Researcher: A tryptophan sits beside a proline in a loop at this site. The target is a Burkholderiales regulator of ribonuclease activity B domain-containing protein, and the binder is a nanobody, numbered sequentially along its chain.

Target: MITRQDMVELFADMKQNAPWDSDKPLLWGYFFSDQDKAKLERAAPLLQARGYQVVGVFDSKPDSETPALWWLHVEKVEEHTVETLDVRNQEFYKFAEEQQIETYDGMDVGPAPK

Starting nanobody: QVQLVESGGGLVQAGGSLRLSCAASESISSFRFMGWFRQAPGPEREFVATIDMRFGETYYRNSVKGRFTISRDNAKNTVYLQMNNMKPEDTAVYYCAARPRIFSAGTGANWYWGQGTQVTVSS

Predicted structure:
Amino acid sequence: MITRQDMVELFADMKQNAPWDSDKPLLWGYFFSDQDKAKLERAAPLLQARGYQVVGVFDSKPDSETPALWWLHVEKVEEHTVETLDVRNQEFYKFAEEQQIETYDGMDVGPAPK
Amino acid sequence: QVQLVESGGGLVQAGGSLRLSCAASESISSFRFMGWFRQAPGPEREFVATIDMRFGETYYRNSVKGRFTISRDNAKNTVYLQMNNMKPEDTAVYYCAARPRIFSAGTGANWYWGQGTQVTVSS
């Protein structure tokens, strides 16, 4: 499970190594995975209704003859602190459990596109 | 385990050019950012250039803007740094770096680093 300490380390890494201005709202991405693509496709509109943009549902290893895992990628331009991001992670663990999705995998972060 | 292998370093006269390459052991689409950092004797490792692997946006240290260009070739899993009009202060070990697309539990937000390639600019 993603911990509060993991979030502390993420913010420290952004401060040290990020090539962009970290004082602005950022594009936060969130990833769910399951072997059953249909579960992810059903979850996508639920997250859209909660204000996330659905990037899509993708094969995790598209060059494999037998896909092992599918990803649902959603995203939102927002501000976070360690505390708000930790709360968001707990909400997504709960969402994955409620939708019977195998895994809430994690997040990415980068500058918001213009 | 991701591996990054730099090549193209060497000795160049001031005003000359070099092109660095970084070959990744897996698809570079699996990274959110790739780029170049450098370390001269004494100072800490410093940012040189980074490319946003999703949106294609490029970022440069101010002292190299207009002289250095970062680019990629997804088919070859390779990122390049074209260094023009080189100066003695560009002398350093250059490291290729990549940040994973997904930050997950226990991985930290660490960059993967290559072993580095020496670049020396003579005056």

Modeller: That tryptophan is the target's W20, and the site also spans helices and strands. All structures and binding outcomes here are computed, not measured. Each mutant is made from and compared with the template, the best design so far, which changes only when a mutant beats it.

Researcher: Y59 in the binder's CDR2 rests against target P19 and P111. True or false: Y59R would outperform the template in predicted binding.

Modeller: False, it would underperform. Arginine reaches both prolines, but a flexible, charged chain probably suits their rings less than a flat aromatic does.

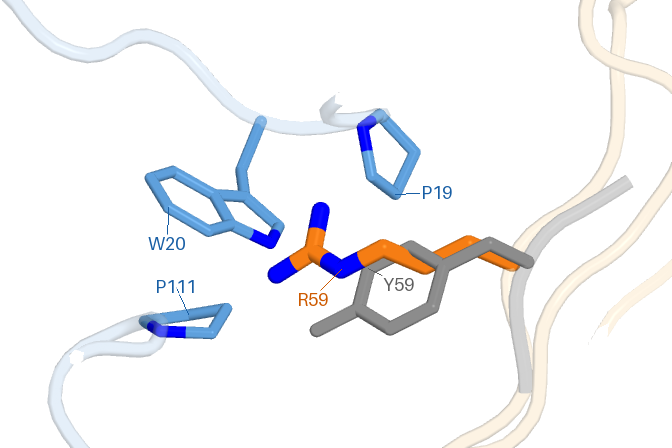
Y59R near target P19, W20 and P111, with the old side chain gray, the new one orange and target residues blue. Dashes in these pictures mark polar contacts in a single prediction; the text goes by what most predictions agree on, which may be fewer bonds.

Researcher: R32 in CDR1 forms a salt bridge with target D108, and W111 in CDR3 touches target N17. Does R32K+W111R weaken predicted binding?

Modeller: Yes, it does. Lysine keeps the bridge and the new arginine pairs with target D13, but binder F33 loses target P111 and binder R99 loses its hydrogen bond to the target's V109 backbone. Those losses may outweigh the added charge pair.

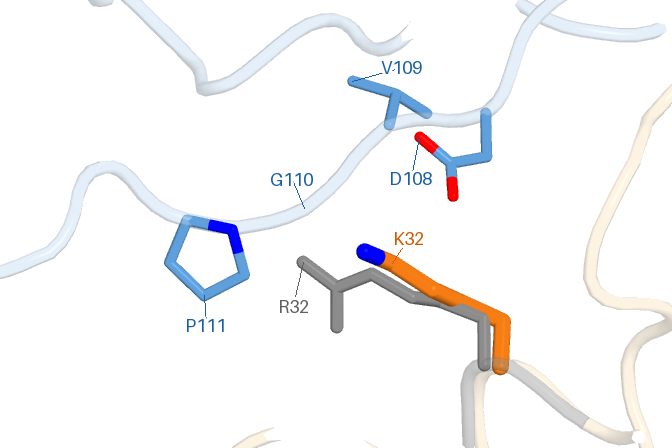
R32K with target D108, V109, G110 and P111.

Researcher: R54 in CDR2 pairs with target E75, while CDR3's G106 only grazes target D6. Can R54K+G106T out-bind the template in the model?

Modeller: No, it falls far short, with no reliable bound structure. Lysine's shorter reach or threonine's bulk could be responsible.

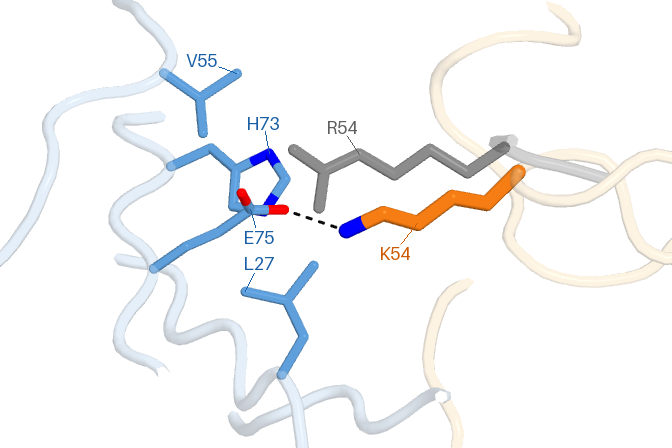
R54K with target L27, V55, H73 and E75.

Researcher: Compare R54Y alone, at that same salt bridge, with the template: which is predicted to bind more tightly?

Modeller: The template. Tyrosine hydrogen-bonds to target E75, but a neutral hydroxyl is probably a poor substitute for arginine's charged group.

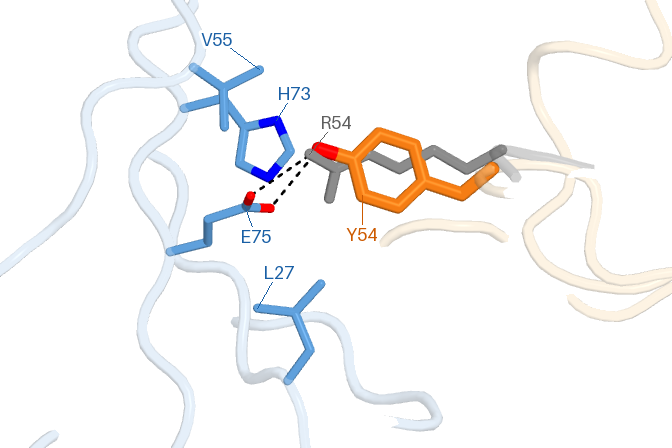
R54Y with target L27, V55, H73 and E75.

Researcher: F33 in CDR1 nestles against target W20, G110 and P111. Is predicted binding impaired by F33Y?

Modeller: Yes, severely, and the model cannot place the nanobody with confidence. The added hydroxyl may be hard to accommodate in this largely nonpolar spot.

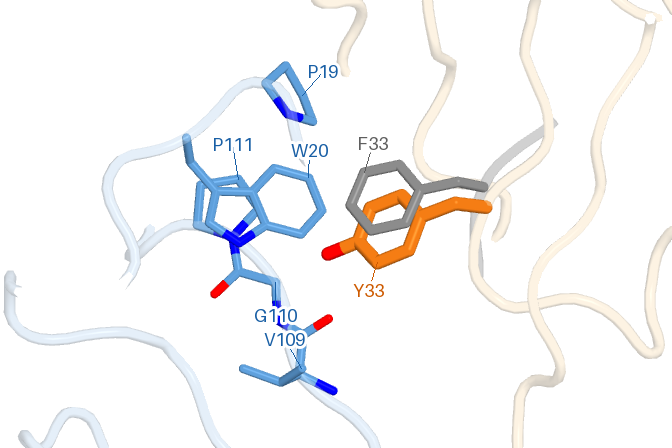
F33Y with target W20, G110 and P111.

Researcher: F33L+Y59F changes both aromatics that touch target P111. True or false: it would beat the template in modelled binding.

Modeller: False, it would do worse. F59 keeps both prolines and binder R99 gains contact with target W20, but L33 retains only W20. The lost ring at 33 is a plausible cause, though the mutations aren't separated.

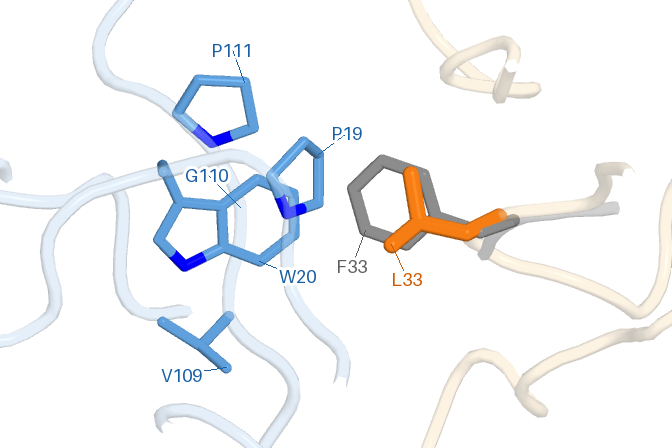
F33L with target W20, G110 and P111.

Researcher: I102 in CDR3 lies against target F31, W71 and G106. Does I102K weaken predicted binding?

Modeller: No, it strengthens it, and this mutant becomes the template. Lysine keeps those contacts and adds a salt bridge and a hydrogen bond to target D105, the latter through D105's backbone. Binder G106 also gains a backbone hydrogen bond to target D6. Lysine's hydrocarbon stem apparently serves the aromatics while its charged tip reaches the acid.

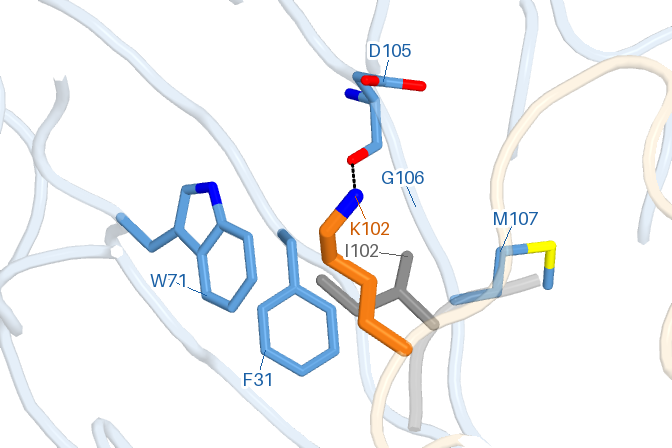
I102K with target F31, W71, D105 and G106.

Researcher: In this template, R54 bridges to target E75 and Y59 touches target P19. Can R54Y+Y59L out-bind it in the model?

Modeller: No, it falls short. Leucine keeps P19, but the E75 bridge again becomes a hydrogen bond, and framework F37 loses target N17. R54Y is unfavorable alone, so leucine's share is unclear.

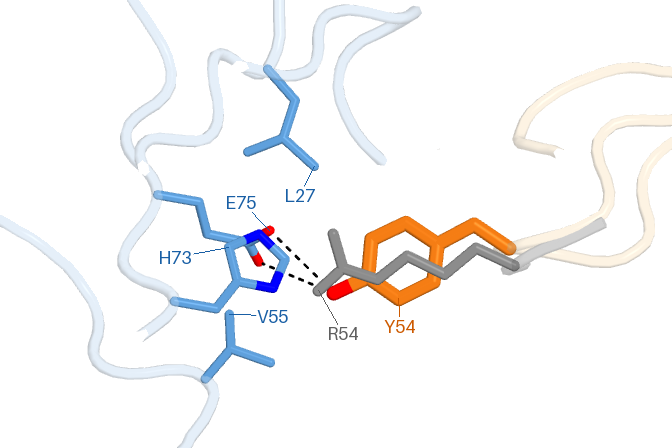
R54Y with target L27, V55, H73 and E75.

Researcher: F55 in CDR2 leans on target L27. Compare F55L with the template: which has the tighter computed binding?

Modeller: The template does. Leucine makes no lasting target contact, and binder T50 loses target P19. The smaller side chain probably cannot span the gap.

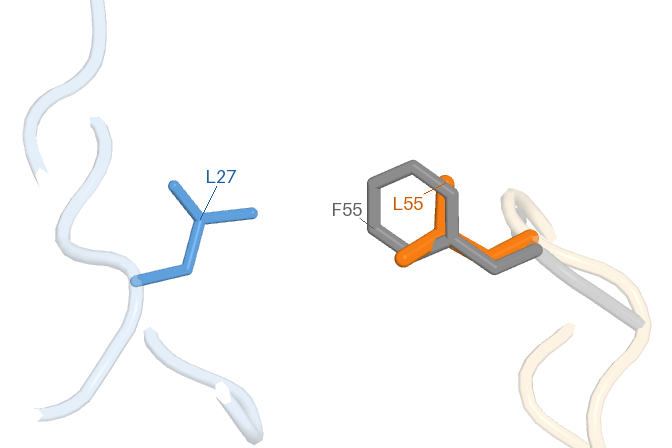
F55L with target L27.

Researcher: R32 pairs with target D108, and CDR3's A105 touches target M1 and I2. Is predicted binding impaired by R32L+A105M?

Modeller: Yes, greatly, and no dependable complex emerges. Leucine cannot form the salt bridge and methionine may crowd the target's N-terminus; either could matter.

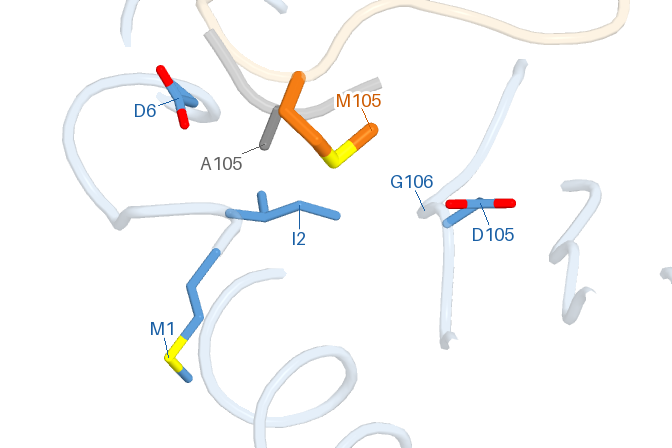
A105M with target M1, I2, D6 and D105.

Researcher: With K102 in place, F33 still meets target W20, G110 and P111. True or false: F33Y would now outperform the template in the predictions.

Modeller: False, it would underperform, though this time it has a defined pose. Tyrosine touches and hydrogen-bonds to W20, which binder Y59 now also reaches, but loses G110 and P111. The hydroxyl seems to unseat the ring.

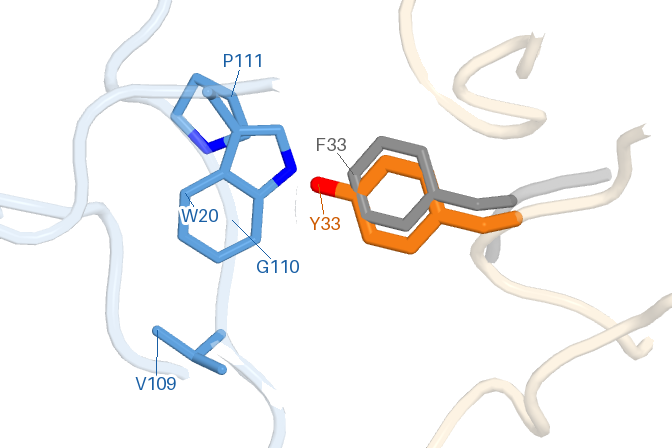
F33Y with target W20, V109, G110 and P111.

Researcher: R54Y+A105H alters the residues facing target E75 and target M1 and I2. Does it weaken predicted binding?

Modeller: Yes, by a lot, leaving no trustworthy pose. R54Y alone is milder on the starting design, so histidine may add a poor fit, but that is an inference across different templates.

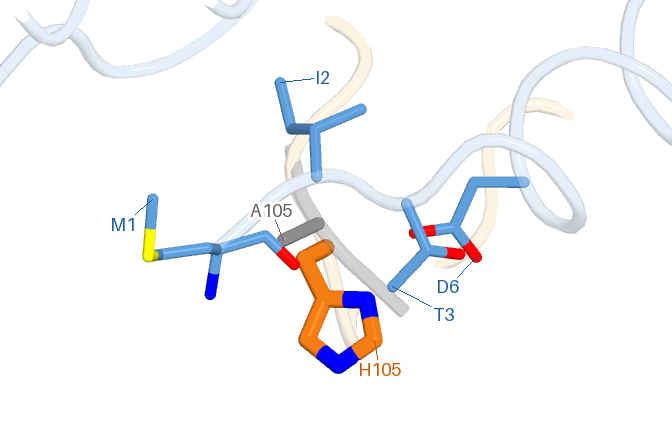
A105H with target M1, I2, T3 and D6.

Researcher: A105 touches target M1 and I2, while N110, also in CDR3, has no consistent partner. Can A105P+N110Y out-bind the template in the model?

Modeller: Yes, it can, and both mutations carry forward. Proline contacts target I2, M7 and M107, tyrosine covers target L10 and D13, and binder F103 gains target V109. The extra nonpolar contact seems to outweigh losses that include the hydrogen bonds from binder K102 and G106. Neither mutation can be credited alone.

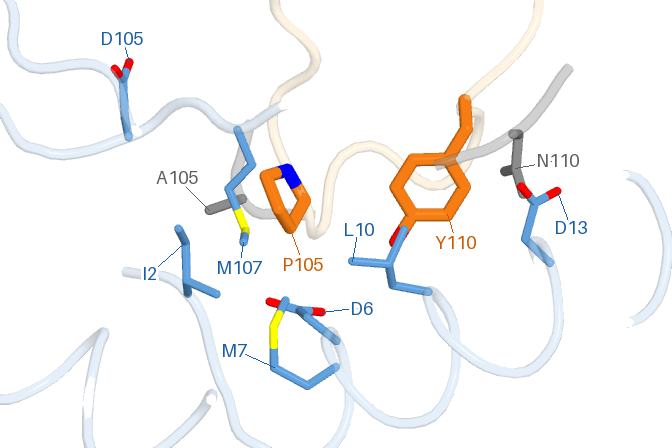
A105P+N110Y with target I2, M7, L10, D13 and M107.

Researcher: CDR3's A109 has no stable target contact in this template. Compare A109P with the template: which is expected to bind more tightly?

Modeller: A109P, which becomes the template. Proline has no steady partner either, but neighboring Y110 gains a hydrogen bond to the target's D6 backbone. Proline may act indirectly by stiffening the loop.

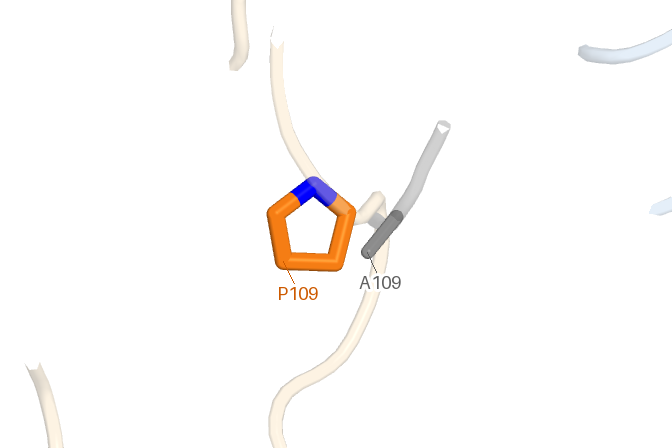
A109P, with no target residue close enough to be drawn.

Researcher: Y59 meets target P19 and P111, and P105 meets target I2, D6, M7 and M107. Is predicted binding impaired by Y59S+P105D?

Modeller: Yes, heavily. Serine only brushes P19. The new aspartate touches target M1 and I2 and hydrogen-bonds to M1's backbone, but gives up M7 and M107. Small gains by binder K102 and Y110 apparently cannot offset the nonpolar contact lost at both positions.

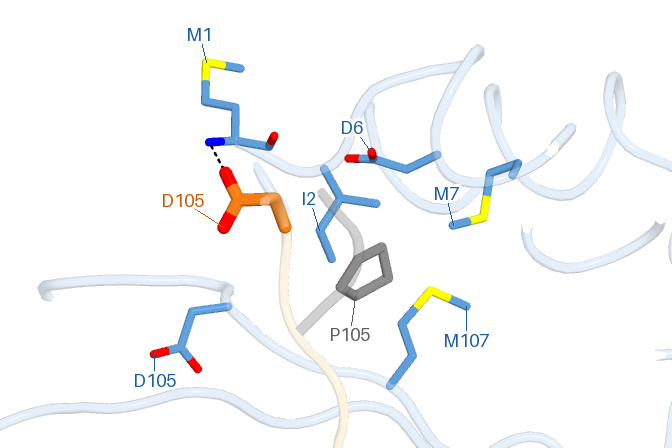
P105D with target M1, I2, M7 and M107.

Researcher: R32 pairs with target D108, and Y59 spans the two target prolines. True or false: R32K+Y59Q would outperform the template in computed binding.

Modeller: False, it would do far worse. Lysine keeps the bridge, but glutamine loses target P111, and binder R99 loses its hydrogen bond to target V109. That bond disappears in both R32K mutants, hinting that arginine helps position R99.

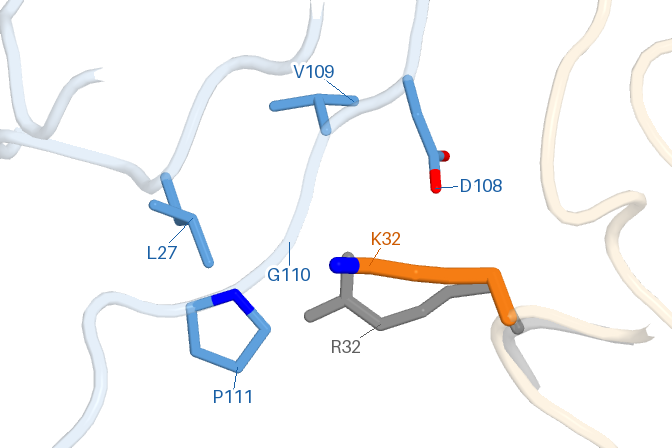
R32K with target D108, V109, G110 and P111.

Researcher: F55 now touches target L27 and P113. Does F55I weaken predicted binding?

Modeller: Yes, it does. Isoleucine loses L27 and only skims target P111 and P113. As with leucine, hydrophobicity without the ring's reach seems insufficient.

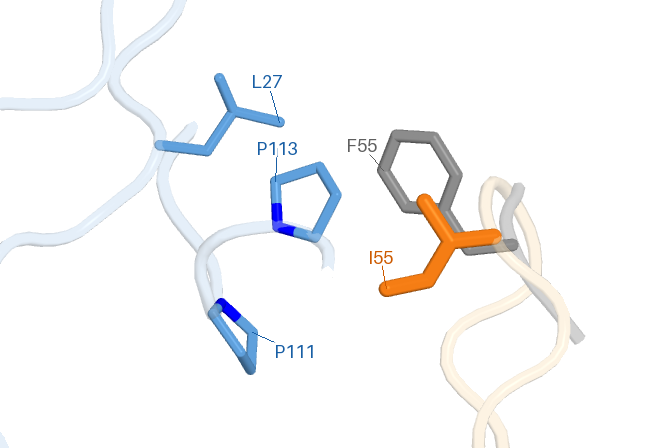
F55I with target L27, P111 and P113.

Researcher: R54 bridges to target E75. CDR3's R99 bridges to target D108, touches target V109 and hydrogen-bonds to its backbone. Can R54S+R99P out-bind the template in the model?

Modeller: No, it falls far short and has no credible pose. Neither replacement can make a salt bridge, and proline may also distort the base of CDR3.

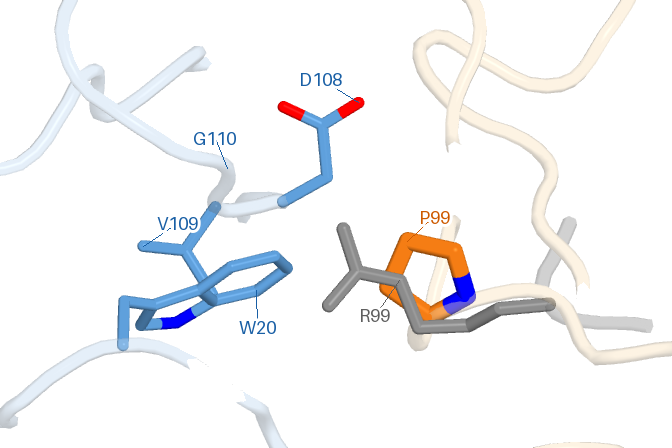
R99P with target W20, D108, V109 and G110.

Researcher: Which design is best overall?

Modeller: The one carrying I102K+A105P+A109P+N110Y, all in CDR3. Its predicted binding is far better than the start's, and its modelled interface is confident.

Final nanobody: QVQLVESGGGLVQAGGSLRLSCAASESISSFRFMGWFRQAPGPEREFVATIDMRFGETYYRNSVKGRFTISRDNAKNTVYLQMNNMKPEDTAVYYCAARPRKFSPGTGPYWYWGQGTQVTVSS

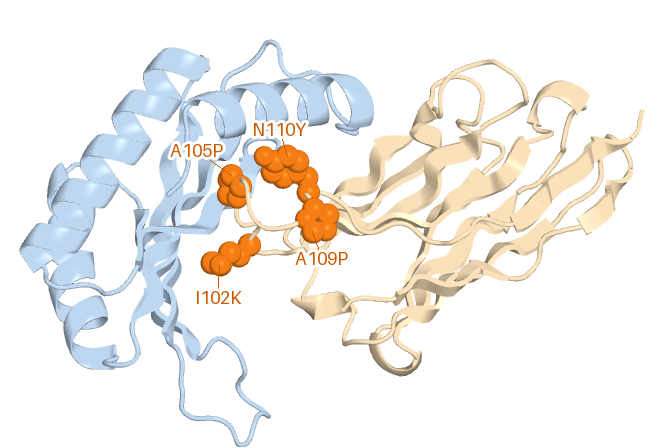
The whole final complex, with the target pale blue, the binder pale orange and side chains that differ from the start as orange spheres.

Researcher: What does this target want from a binder?

Modeller: The predictions favor aromatic rings against its loops and nearby L27: binder F33 on W20, G110 and P111, Y59 on P19 and P111, and F55 on L27 and P113. They favor positive charges opposite its acidic strand residues: R54 for E75, R32 and R99 for D108, and K102 for D105, with the lysine's stem along target F31 and W71.

In CDR3, they favor compact P105 by target I2, M7 and M107 together with aromatic Y110 over target L10 and D13, plus a proline at 109 that may steady the loop. Binder F103 and S104 hydrogen-bond to the target's backbone throughout, though no mutant probes them.

They disfavor a hydroxyl at binder position 33, aliphatic replacements at 55, and trading Y59's ring or R54's charge away. Lysine at 32 or 54 and bulky or acidic residues at 105 also look unfavorable, though that evidence comes only from paired mutations.